# Fitting a nanobody to universal stress protein UspA

The starting design is a 115-residue nanobody that sits against UspA, a universal stress protein from Eubacteriales, using its framework as well as its three binding loops, CDR1 to CDR3. The structures described here are computed rather than measured, and so is every verdict on whether binding rises, falls or holds.

Target sequence: MAENKKKILIPLDGTERSLHSIDYVKELFRKEDVTITLLNVLEIVIINDMMLSDTVVTNTQQESKATLEKAKARLQGYDVKTTSTFGYAADEILRKAREEKFDIIVMTKSSKKGLARLIGSVTRKVLQEITHSLLVVVPE

Starting nanobody: QVQLQESGGGLVQAGGSLRLSCAVSGITVSSAGMYWYRQAPGKQRELVAIITRKGKTMYADSAKGRFTISRDNTKNTVYLQMDNLKPEDTAVYYCNALFSGREYWGQGTQVTVSS

Predicted starting complex, target first:
Amino acid sequence: MAENKKKILIPLDGTERSLHSIDYVKELFRKEDVTITLLNVLEIVIINDMMLSDTVVTNTQQESKATLEKAKARLQGYDVKTTSTFGYAADEILRKAREEKFDIIVMTKSSKKGLARLIGSVTRKVLQEITHSLLVVVPE
Amino acid sequence: QVQLQESGGGLVQAGGSLRLSCAVSGITVSSAGMYWYRQAPGKQRELVAIITRKGKTMYADSAKGRFTISRDNTKNTVYLQMDNLKPEDTAVYYCNALFSGREYWGQGTQVTVSS
């Protein structure tokens, strides 16, 4: 393989809770041993088959970029890529992990404060449908 | 220079156990991240277990509760203890190491679990 590092996918939803995945990865993996992709999935709402306007799409993408750049700043020294996509979070996470052959996906149990014991629907679906990547769920 | 050699594979009945060994030379096992992968015929290779340089272990959901990764620094060897084996565990198992930004692979050992 041209780049022989472990490929780590870190989905982020813009909450402070989801950033705990970054701290956990830094604790476990040296910067020279991994590449990291930060993924923000912009969940779409379709009302009567109408799509979001160009203005709403642009503003949402700007917010995603700001979230991803803030997260990337916490990973100084690591080989980090950021990306966002529209879609349903679990489906996009699984698709990206499969298509780009990520070794490890690192996620939190829940994005909400105070609900750390509960496995969120996104994390549960990823756990149920993951095929070849190892899912790490950040401990409470 | 760096060599990884797996051993301990074989044929075992469902419900049985095997212990795989990965003898390492050229680096110390405590200085590298160590990994076990497996690949069943016609399927993609999958990561099964991790032991980090600091000794933290992590497992794929399919392996949790049945497999245990460990290392012996005096023998410079990594192990995968596999208990309660199922036919679905049939695969070639590969030892893998990351050291100083380089990846190393063993040649693999066959595990076959009969029903």

Numbering is sequential along each chain and follows no antibody scheme. Residues belong to the nanobody unless marked as the target's.

Tyr35, Tyr37, Asn96, Leu98 and Glu103 gather around target Lys6. Leu47, Ile50 and Met58 cover a hydrophobic patch formed by the target's Leu28, Ile104, Leu134 and Val136. CDR2 also reaches target Arg30, while the framework meets target His132.

## CDR3 and the hydrophobic patch under CDR2

Problem: Asn96 in CDR3 forms a hydrogen bond with target Lys6. Does p.Asn96Tyr strengthen the nanobody's predicted hold on UspA?

Solution: No, predicted binding gets much weaker, and the starting design remains the current lead. The variant cannot be placed reliably on the target. A tyrosine ring may be too large for a spot where a small amide meets the lysine.

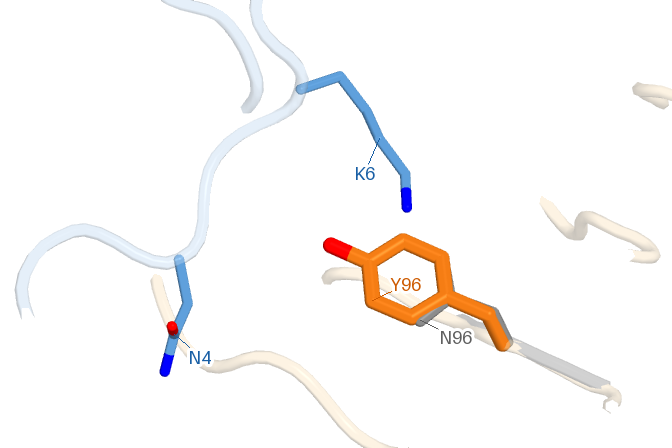
The p.Asn96Tyr edit laid onto the earlier pose, with the old side chain in gray, the new one in orange, and target Asn4 and Lys6 in blue. Only one of the repeated predictions is pictured each time, with dashes for its possible hydrogen bonds; the text goes by what most predictions agree on, which may be fewer bonds.

Problem: Met58 in CDR2 rests against target Leu28 and Val136, and Leu98 in CDR3 against target Lys6 and Asp33. How does p.Met58Phe/p.Leu98Glu compare with the current lead in predicted affinity?

Solution: It falls far short, and no dependable binding arrangement emerges. A rigid ring might crowd the patch, or glutamate might be repelled by target Asp33, but the two effects cannot be separated.

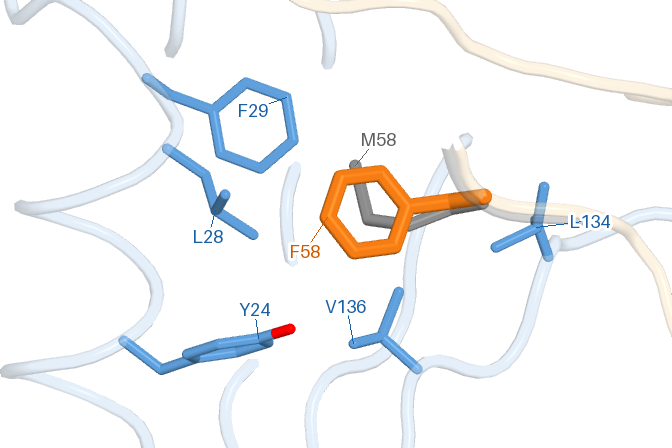
The p.Met58Phe edit laid onto the earlier pose, near target Leu28, Phe29, Leu134 and Val136.

Problem: Met58 touches target Leu28 and Val136, while Phe99 in CDR3 has no steady partner. Is p.Met58Leu/p.Phe99Arg predicted to help, hurt or be neutral?

Solution: It helps greatly, and both edits pass into the current lead. Leu58 keeps the contact with target Val136, Arg99 just grazes target Asp33, and Leu47 gains a backbone-to-backbone hydrogen bond with target His132. Leucine may let the framework settle closer, or arginine may suit an exposed position better than phenylalanine. Neither edit can take the credit alone.

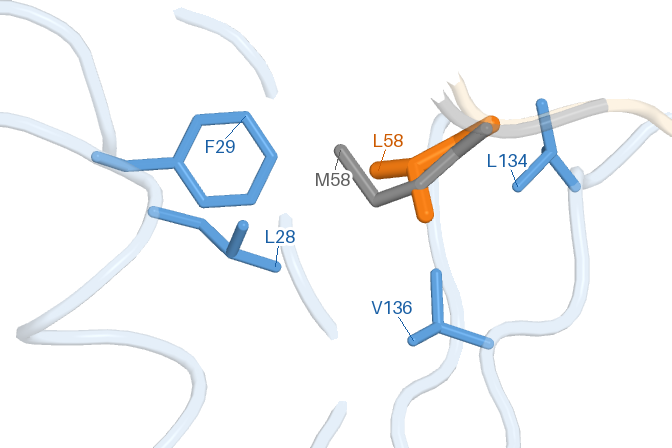
The p.Met58Leu edit with target Leu28, Phe29, Leu134 and Val136.

Problem: Arg53 in CDR2 lies against target Arg30, another positive charge, and Leu98 touches target Lys6 and Asp33. Is predicted binding worse or better with p.Arg53Asp/p.Leu98Lys?

Solution: Much worse, with no trustworthy pose. Aspartate looks like a natural partner for target Arg30, but Lys98 would bring a positive charge beside target Lys6. That repulsion is plausible, though either edit could be responsible.

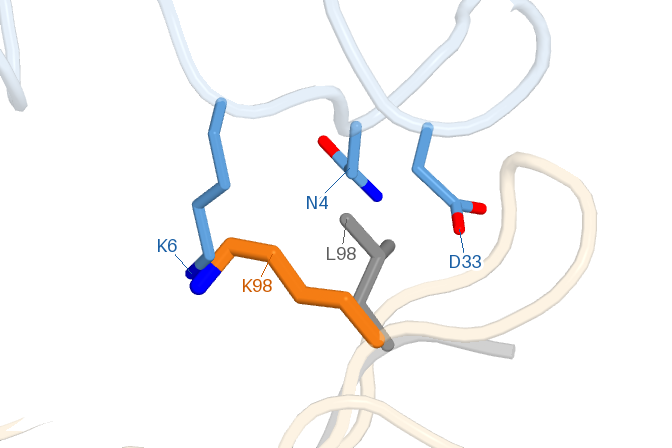
The p.Leu98Lys edit laid onto the earlier pose, near target Asn4, Lys6 and Asp33.

Problem: Ile50 in CDR2 nestles against target Ile104 and Leu134. Would one expect p.Ile50Trp to bind less well than the current lead?

Solution: Yes, far weaker binding is expected, and the nanobody's placement becomes uncertain. Tryptophan is also hydrophobic, so the likely trouble is its bulk, which could push the surfaces apart.

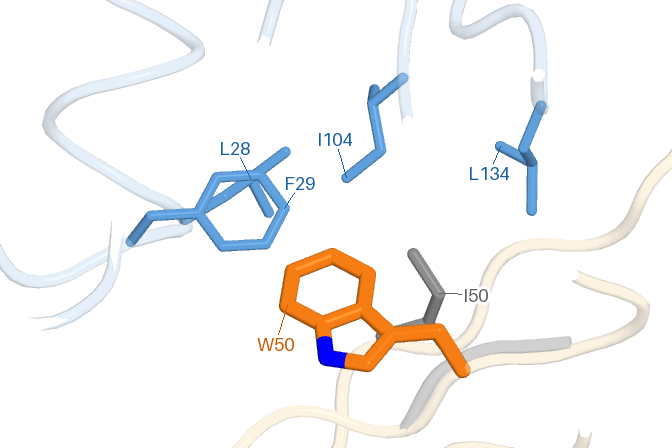
The p.Ile50Trp edit laid onto the earlier pose, near target Leu28, Phe29, Ile104 and Leu134.

Problem: Leu58 contacts target Val136, and the backbone of Gly101 in CDR3 hydrogen-bonds to target Asp33. Would you keep p.Leu58Ile/p.Gly101Asn or drop it?

Solution: Drop it; predicted binding suffers badly, and the modelled complex is unreliable. Isoleucine branches closer to the backbone than leucine, and asparagine allows fewer backbone shapes than glycine. Either could spoil the fit.

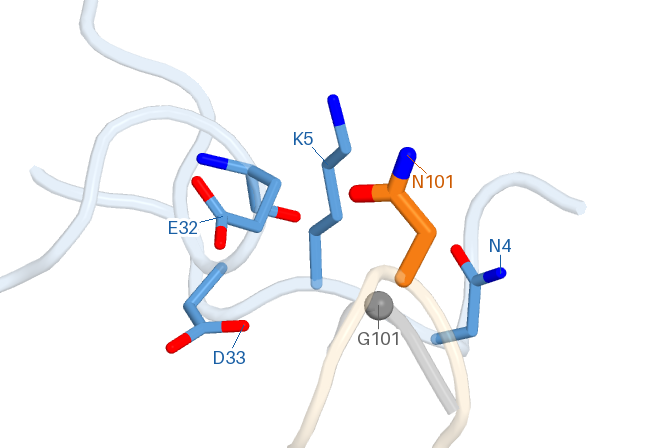
The p.Gly101Asn edit with target Asn4, Lys5, Glu32 and Asp33.

## The target's stretch from Glu27 to Asp33

Problem: Arg53 still presses against the like-charged target Arg30. Does p.Arg53Met strengthen the predicted hold?

Solution: No, predicted binding stays roughly where it was, and the edit is not kept. Met53 preserves the contact without the charge, which suggests that removing the repulsion is not enough by itself.

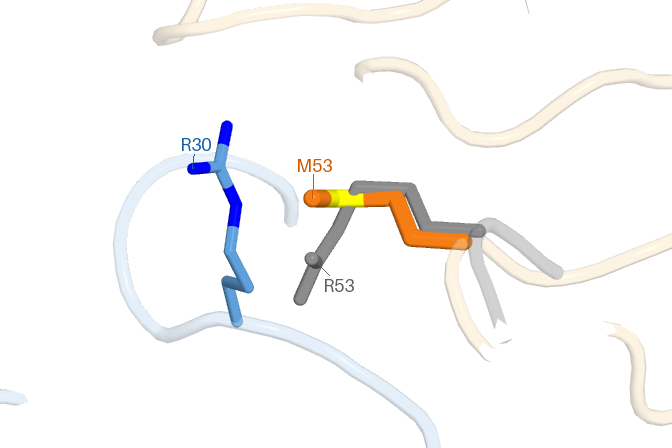
The p.Arg53Met edit beside target Arg30.

Problem: The edit p.Arg53Tyr replaces the same arginine next to target Arg30. How does its predicted affinity compare with the current lead's?

Solution: It comes out ahead and becomes the current lead. Tyr53 lies against both Phe29 and Arg30 of the target. Nearby, Thr52 meets target Leu28, the Ser31 backbone hydrogen-bonds to target Arg30, and Lys54 hydrogen-bonds to the backbone of target Glu27. Since methionine made little difference, the gain probably comes from the broad aromatic side chain helping to seat the loops.

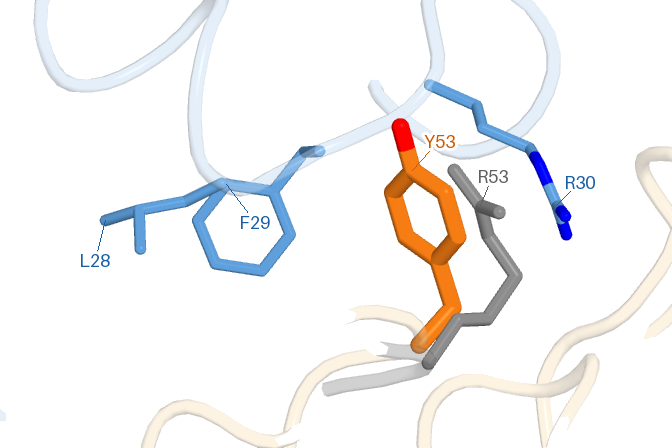
The p.Arg53Tyr edit with target Leu28, Phe29 and Arg30.

Problem: Lys56 in CDR2 leans on target Leu28. How would you rate p.Lys56Ile: helpful, harmful or neutral?

Solution: Neutral in the prediction, so Lys56 stays. Ile56 touches the same leucine, as Leu58 now does, and Gln44 hydrogen-bonds to target His132. Lysine's hydrocarbon stem may already supply the packing this spot needs.

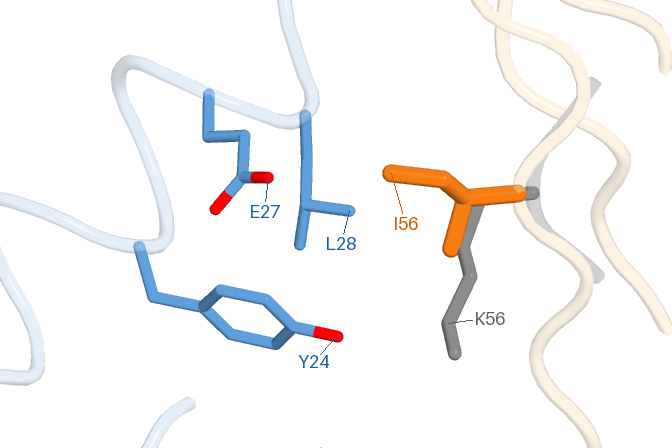
The p.Lys56Ile edit with target Tyr24, Glu27 and Leu28.

Problem: Ser100 in CDR3 only brushes target Glu32 and Asp33. Is computed binding worse or better with p.Ser100Gly?

Solution: Neither; it is essentially unchanged, and the current lead stands. The Gly100 backbone hydrogen-bonds to target Asp33, and Ala60 reaches target Leu134. The cost of ordering a more flexible loop may offset these additions.

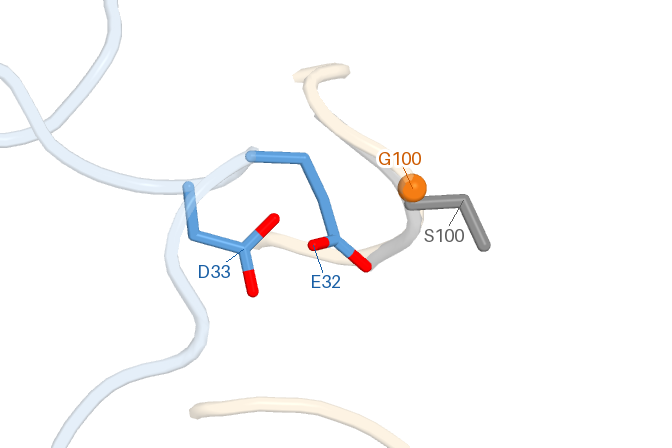
The p.Ser100Gly edit with target Glu32 and Asp33.

Problem: Tyr53 covers target Phe29 and Arg30, while Ser100 skims target Glu32 and Asp33. Would one anticipate weaker binding from p.Tyr53Arg/p.Ser100Gly?

Solution: Yes, weaker binding is predicted. Gly100 again bonds to target Asp33, but Arg53 restores the like-charge pairing and gives up target Phe29. The contacts made by Ser31, Thr52 and Lys54 disappear too. Because the glycine edit was neutral alone, losing tyrosine is the likely cause.

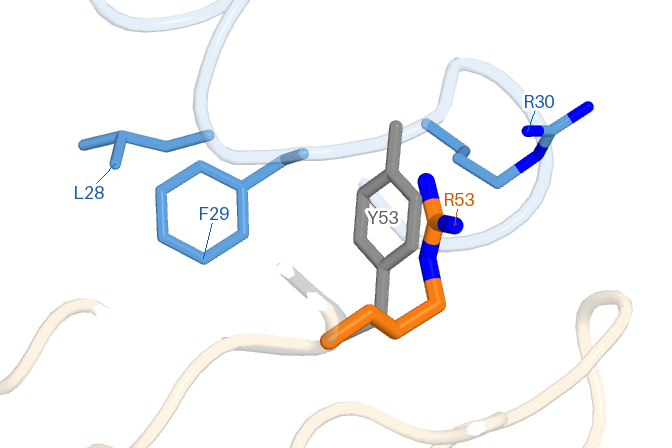
The p.Tyr53Arg edit with target Leu28, Phe29 and Arg30.

## Across the three loops and around target Lys6

Problem: Tyr59 in CDR2 makes only glancing contact with target Leu134 and Leu135. Would you keep p.Tyr59Phe or drop it?

Solution: Either way; predicted binding hardly shifts, and Tyr59 stays. Phe59 touches the same residues just as lightly, and Gln44 bonds to target His132. The tyrosine hydroxyl seems to contribute little.

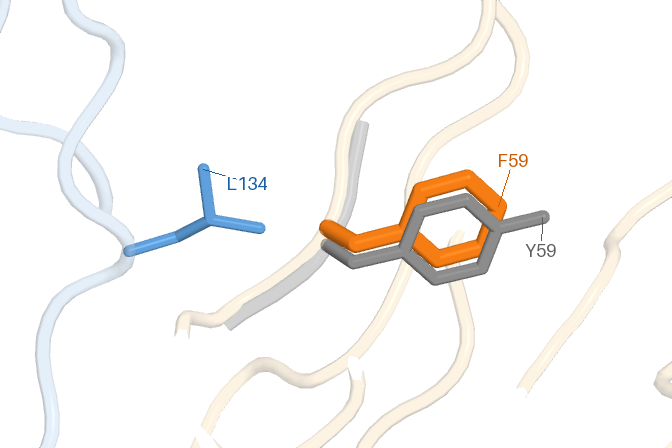
The p.Tyr59Phe edit beside target Leu134.

Problem: Leu98 lies against the oppositely charged target residues Lys6 and Asp33. Does p.Leu98Asp tighten the predicted grip?

Solution: No, predicted binding stays about level, and Leu98 is retained. Asp98 keeps both contacts and forms a salt bridge with target Lys6, but sits near the negative target Asp33. Tyr37's hydrogen bond to that lysine gives way to simple packing, Lys54 loses its bond to target Glu27, and Gln44 gains one to target His132. Gains and losses appear to cancel.

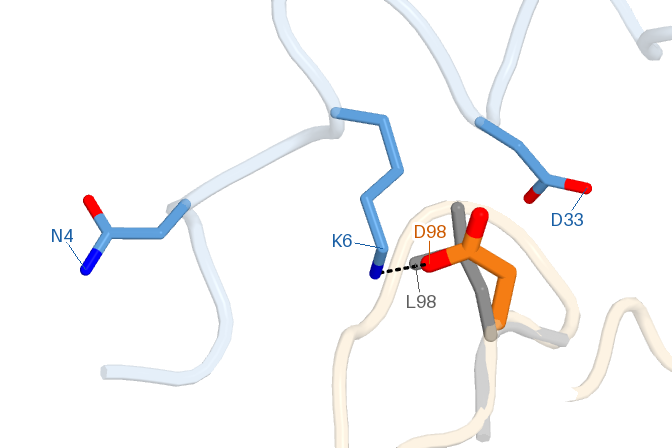
The p.Leu98Asp edit with target Asn4, Lys6 and Asp33.

Problem: Tyr35 in CDR1 rests on target Lys6. Does p.Tyr35His help, hurt or make no difference?

Solution: It hurts predicted binding severely. His35 still touches the lysine and Gln44 bonds to target His132, but Tyr53 loses target Phe29. These modest changes do not fully explain so large a drop. Perhaps the smaller, more polar ring supports the surrounding interface less well.

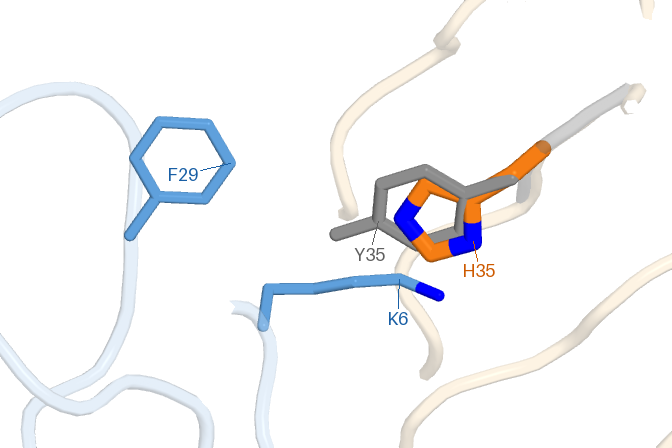
The p.Tyr35His edit with target Lys6 and Phe29.

Problem: Ser31 in CDR1 hydrogen-bonds to target Arg30 through its backbone. Is modelled binding worse or better with p.Ser31Tyr?

Solution: Neither, and Ser31 remains. Tyr31 makes the same backbone bond, which probably explains why the swap matters little. Added contacts from Gln44 to target His132, Ala60 to target Leu134 and Glu103 to target Asn4 bring no clear benefit.

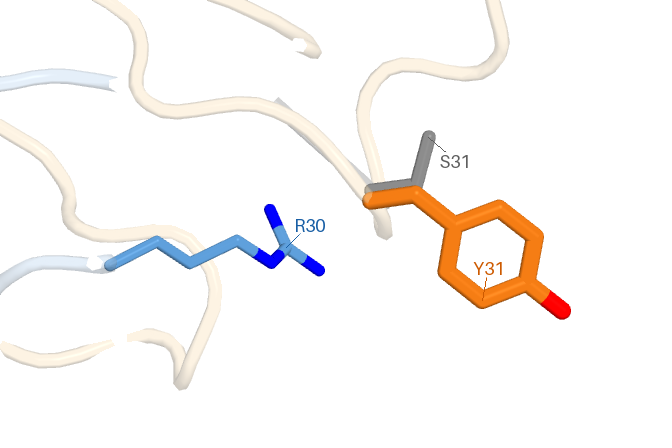
The p.Ser31Tyr edit beside target Arg30.

Problem: Tyr53 contacts target Phe29 and Arg30, and Leu98 contacts target Lys6 and Asp33. Would one expect p.Tyr53Arg/p.Leu98Glu to bind less well than the current lead?

Solution: Yes, much weaker binding is expected, with no convincing pose. The earlier variant that restored Arg53 lost less, so glutamate may add a penalty. Aspartate was tolerated at position 98, so negative charge alone is an unlikely explanation, and glutamate's extra length may matter.

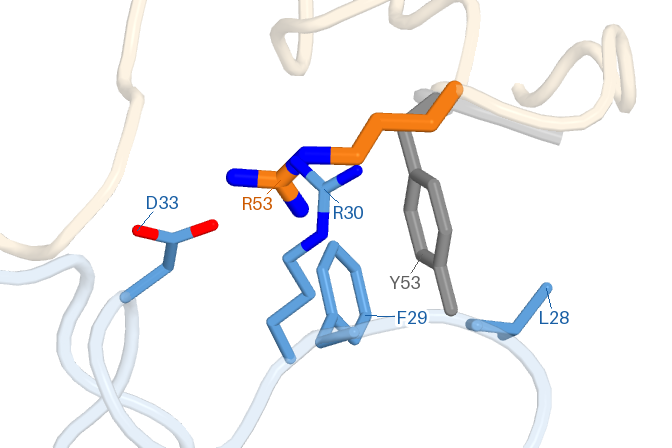
The p.Tyr53Arg edit laid onto the earlier pose, near target Leu28, Phe29, Arg30 and Asp33.

Problem: Glu103 in CDR3 forms a salt bridge with target Lys6, while Tyr53 sits on target Phe29 and Arg30. Is p.Tyr53Arg/p.Glu103Asn one to keep or to drop?

Solution: Drop it; predicted binding falls steeply, and the contacts cannot be read with confidence. Neutral asparagine cannot form the salt bridge, which probably compounds the loss of tyrosine, although that edit was not tested alone.

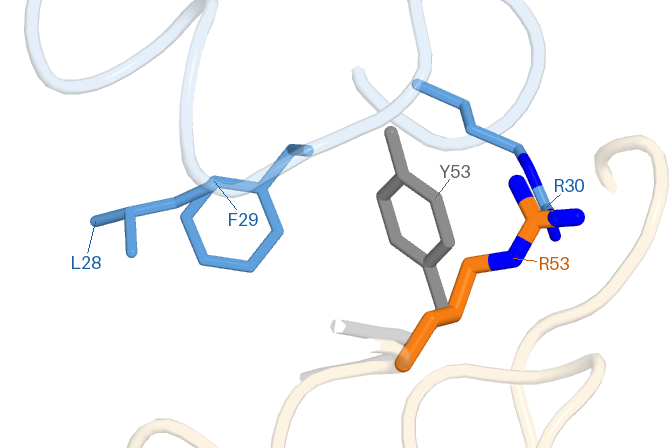
The p.Tyr53Arg edit laid onto the earlier pose, near target Leu28, Phe29 and Arg30.

Problem: Leu58 meets target Val136, and Leu98 meets target Lys6 and Asp33. Does p.Leu58Gln/p.Leu98Trp strengthen the predicted hold?

Solution: No, predicted binding gets far weaker, and the variant finds no well-defined seat. Glutamine would put a polar group on the hydrophobic patch, and tryptophan might crowd target Lys6. Either or both could account for the loss.

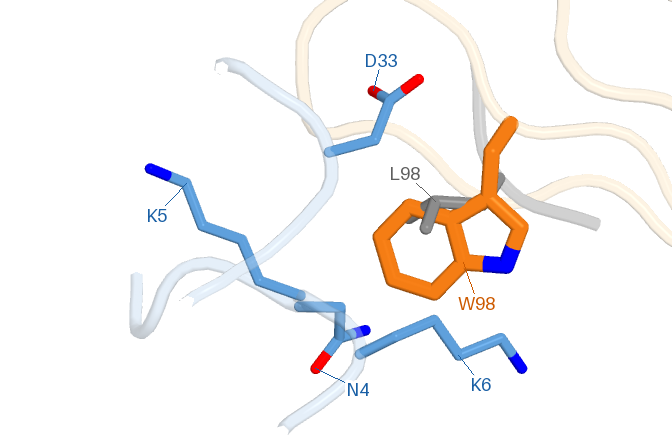
The p.Leu98Trp edit with target Asn4, Lys5, Lys6 and Asp33.

## The interface as a whole

The best design carries p.Arg53Tyr/p.Met58Leu/p.Phe99Arg. It is predicted to bind far better than the starting nanobody, and its interface is modelled with confidence.

Final sequence: QVQLQESGGGLVQAGGSLRLSCAVSGITVSSAGMYWYRQAPGKQRELVAIITYKGKTLYADSAKGRFTISRDNTKNTVYLQMDNLKPEDTAVYYCNALRSGREYWGQGTQVTVSS

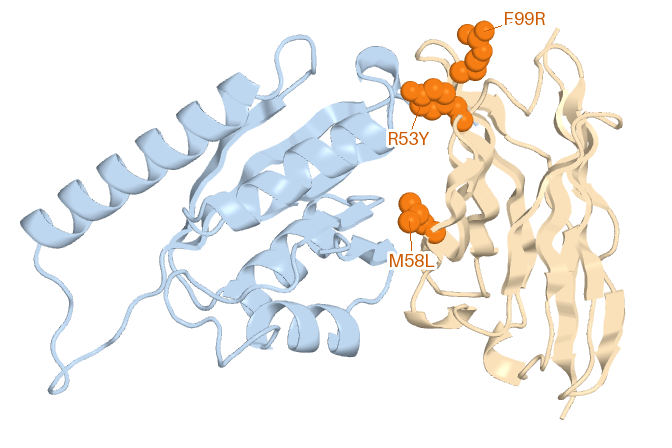
The final complex, with the target in pale blue, the nanobody in pale orange, and side chains that differ from the start as orange spheres.

Around target Lys6, the predictions favor keeping the original cluster: an aromatic Tyr35, hydrogen bonds from Tyr37 and the small Asn96, and a salt bridge from Glu103. Histidine at 35 and tyrosine at 96 are each costly alone. Position 98 accepts leucine or aspartate. Glutamate, lysine and tryptophan there appear only in poorly performing pairs, as does the replacement of Gly101, so those warnings are less certain.

On the hydrophobic patch, the predictions favor medium-sized aliphatic side chains: Leu47, Ile50 and Leu58, the last introduced together with Arg99. They argue against tryptophan at 50 and, again only from paired edits, against phenylalanine, isoleucine or glutamine at 58.

Beside target Phe29 and Arg30, they favor tyrosine at 53 over arginine or methionine. Positions 31, 56, 59 and 100 each tolerate the substitution tried, without gain. Overall, the predicted preference is for a binder that surrounds target Lys6, covers the hydrophobic patch without extra bulk, and lays an aromatic ring against the target's Arg30 loop.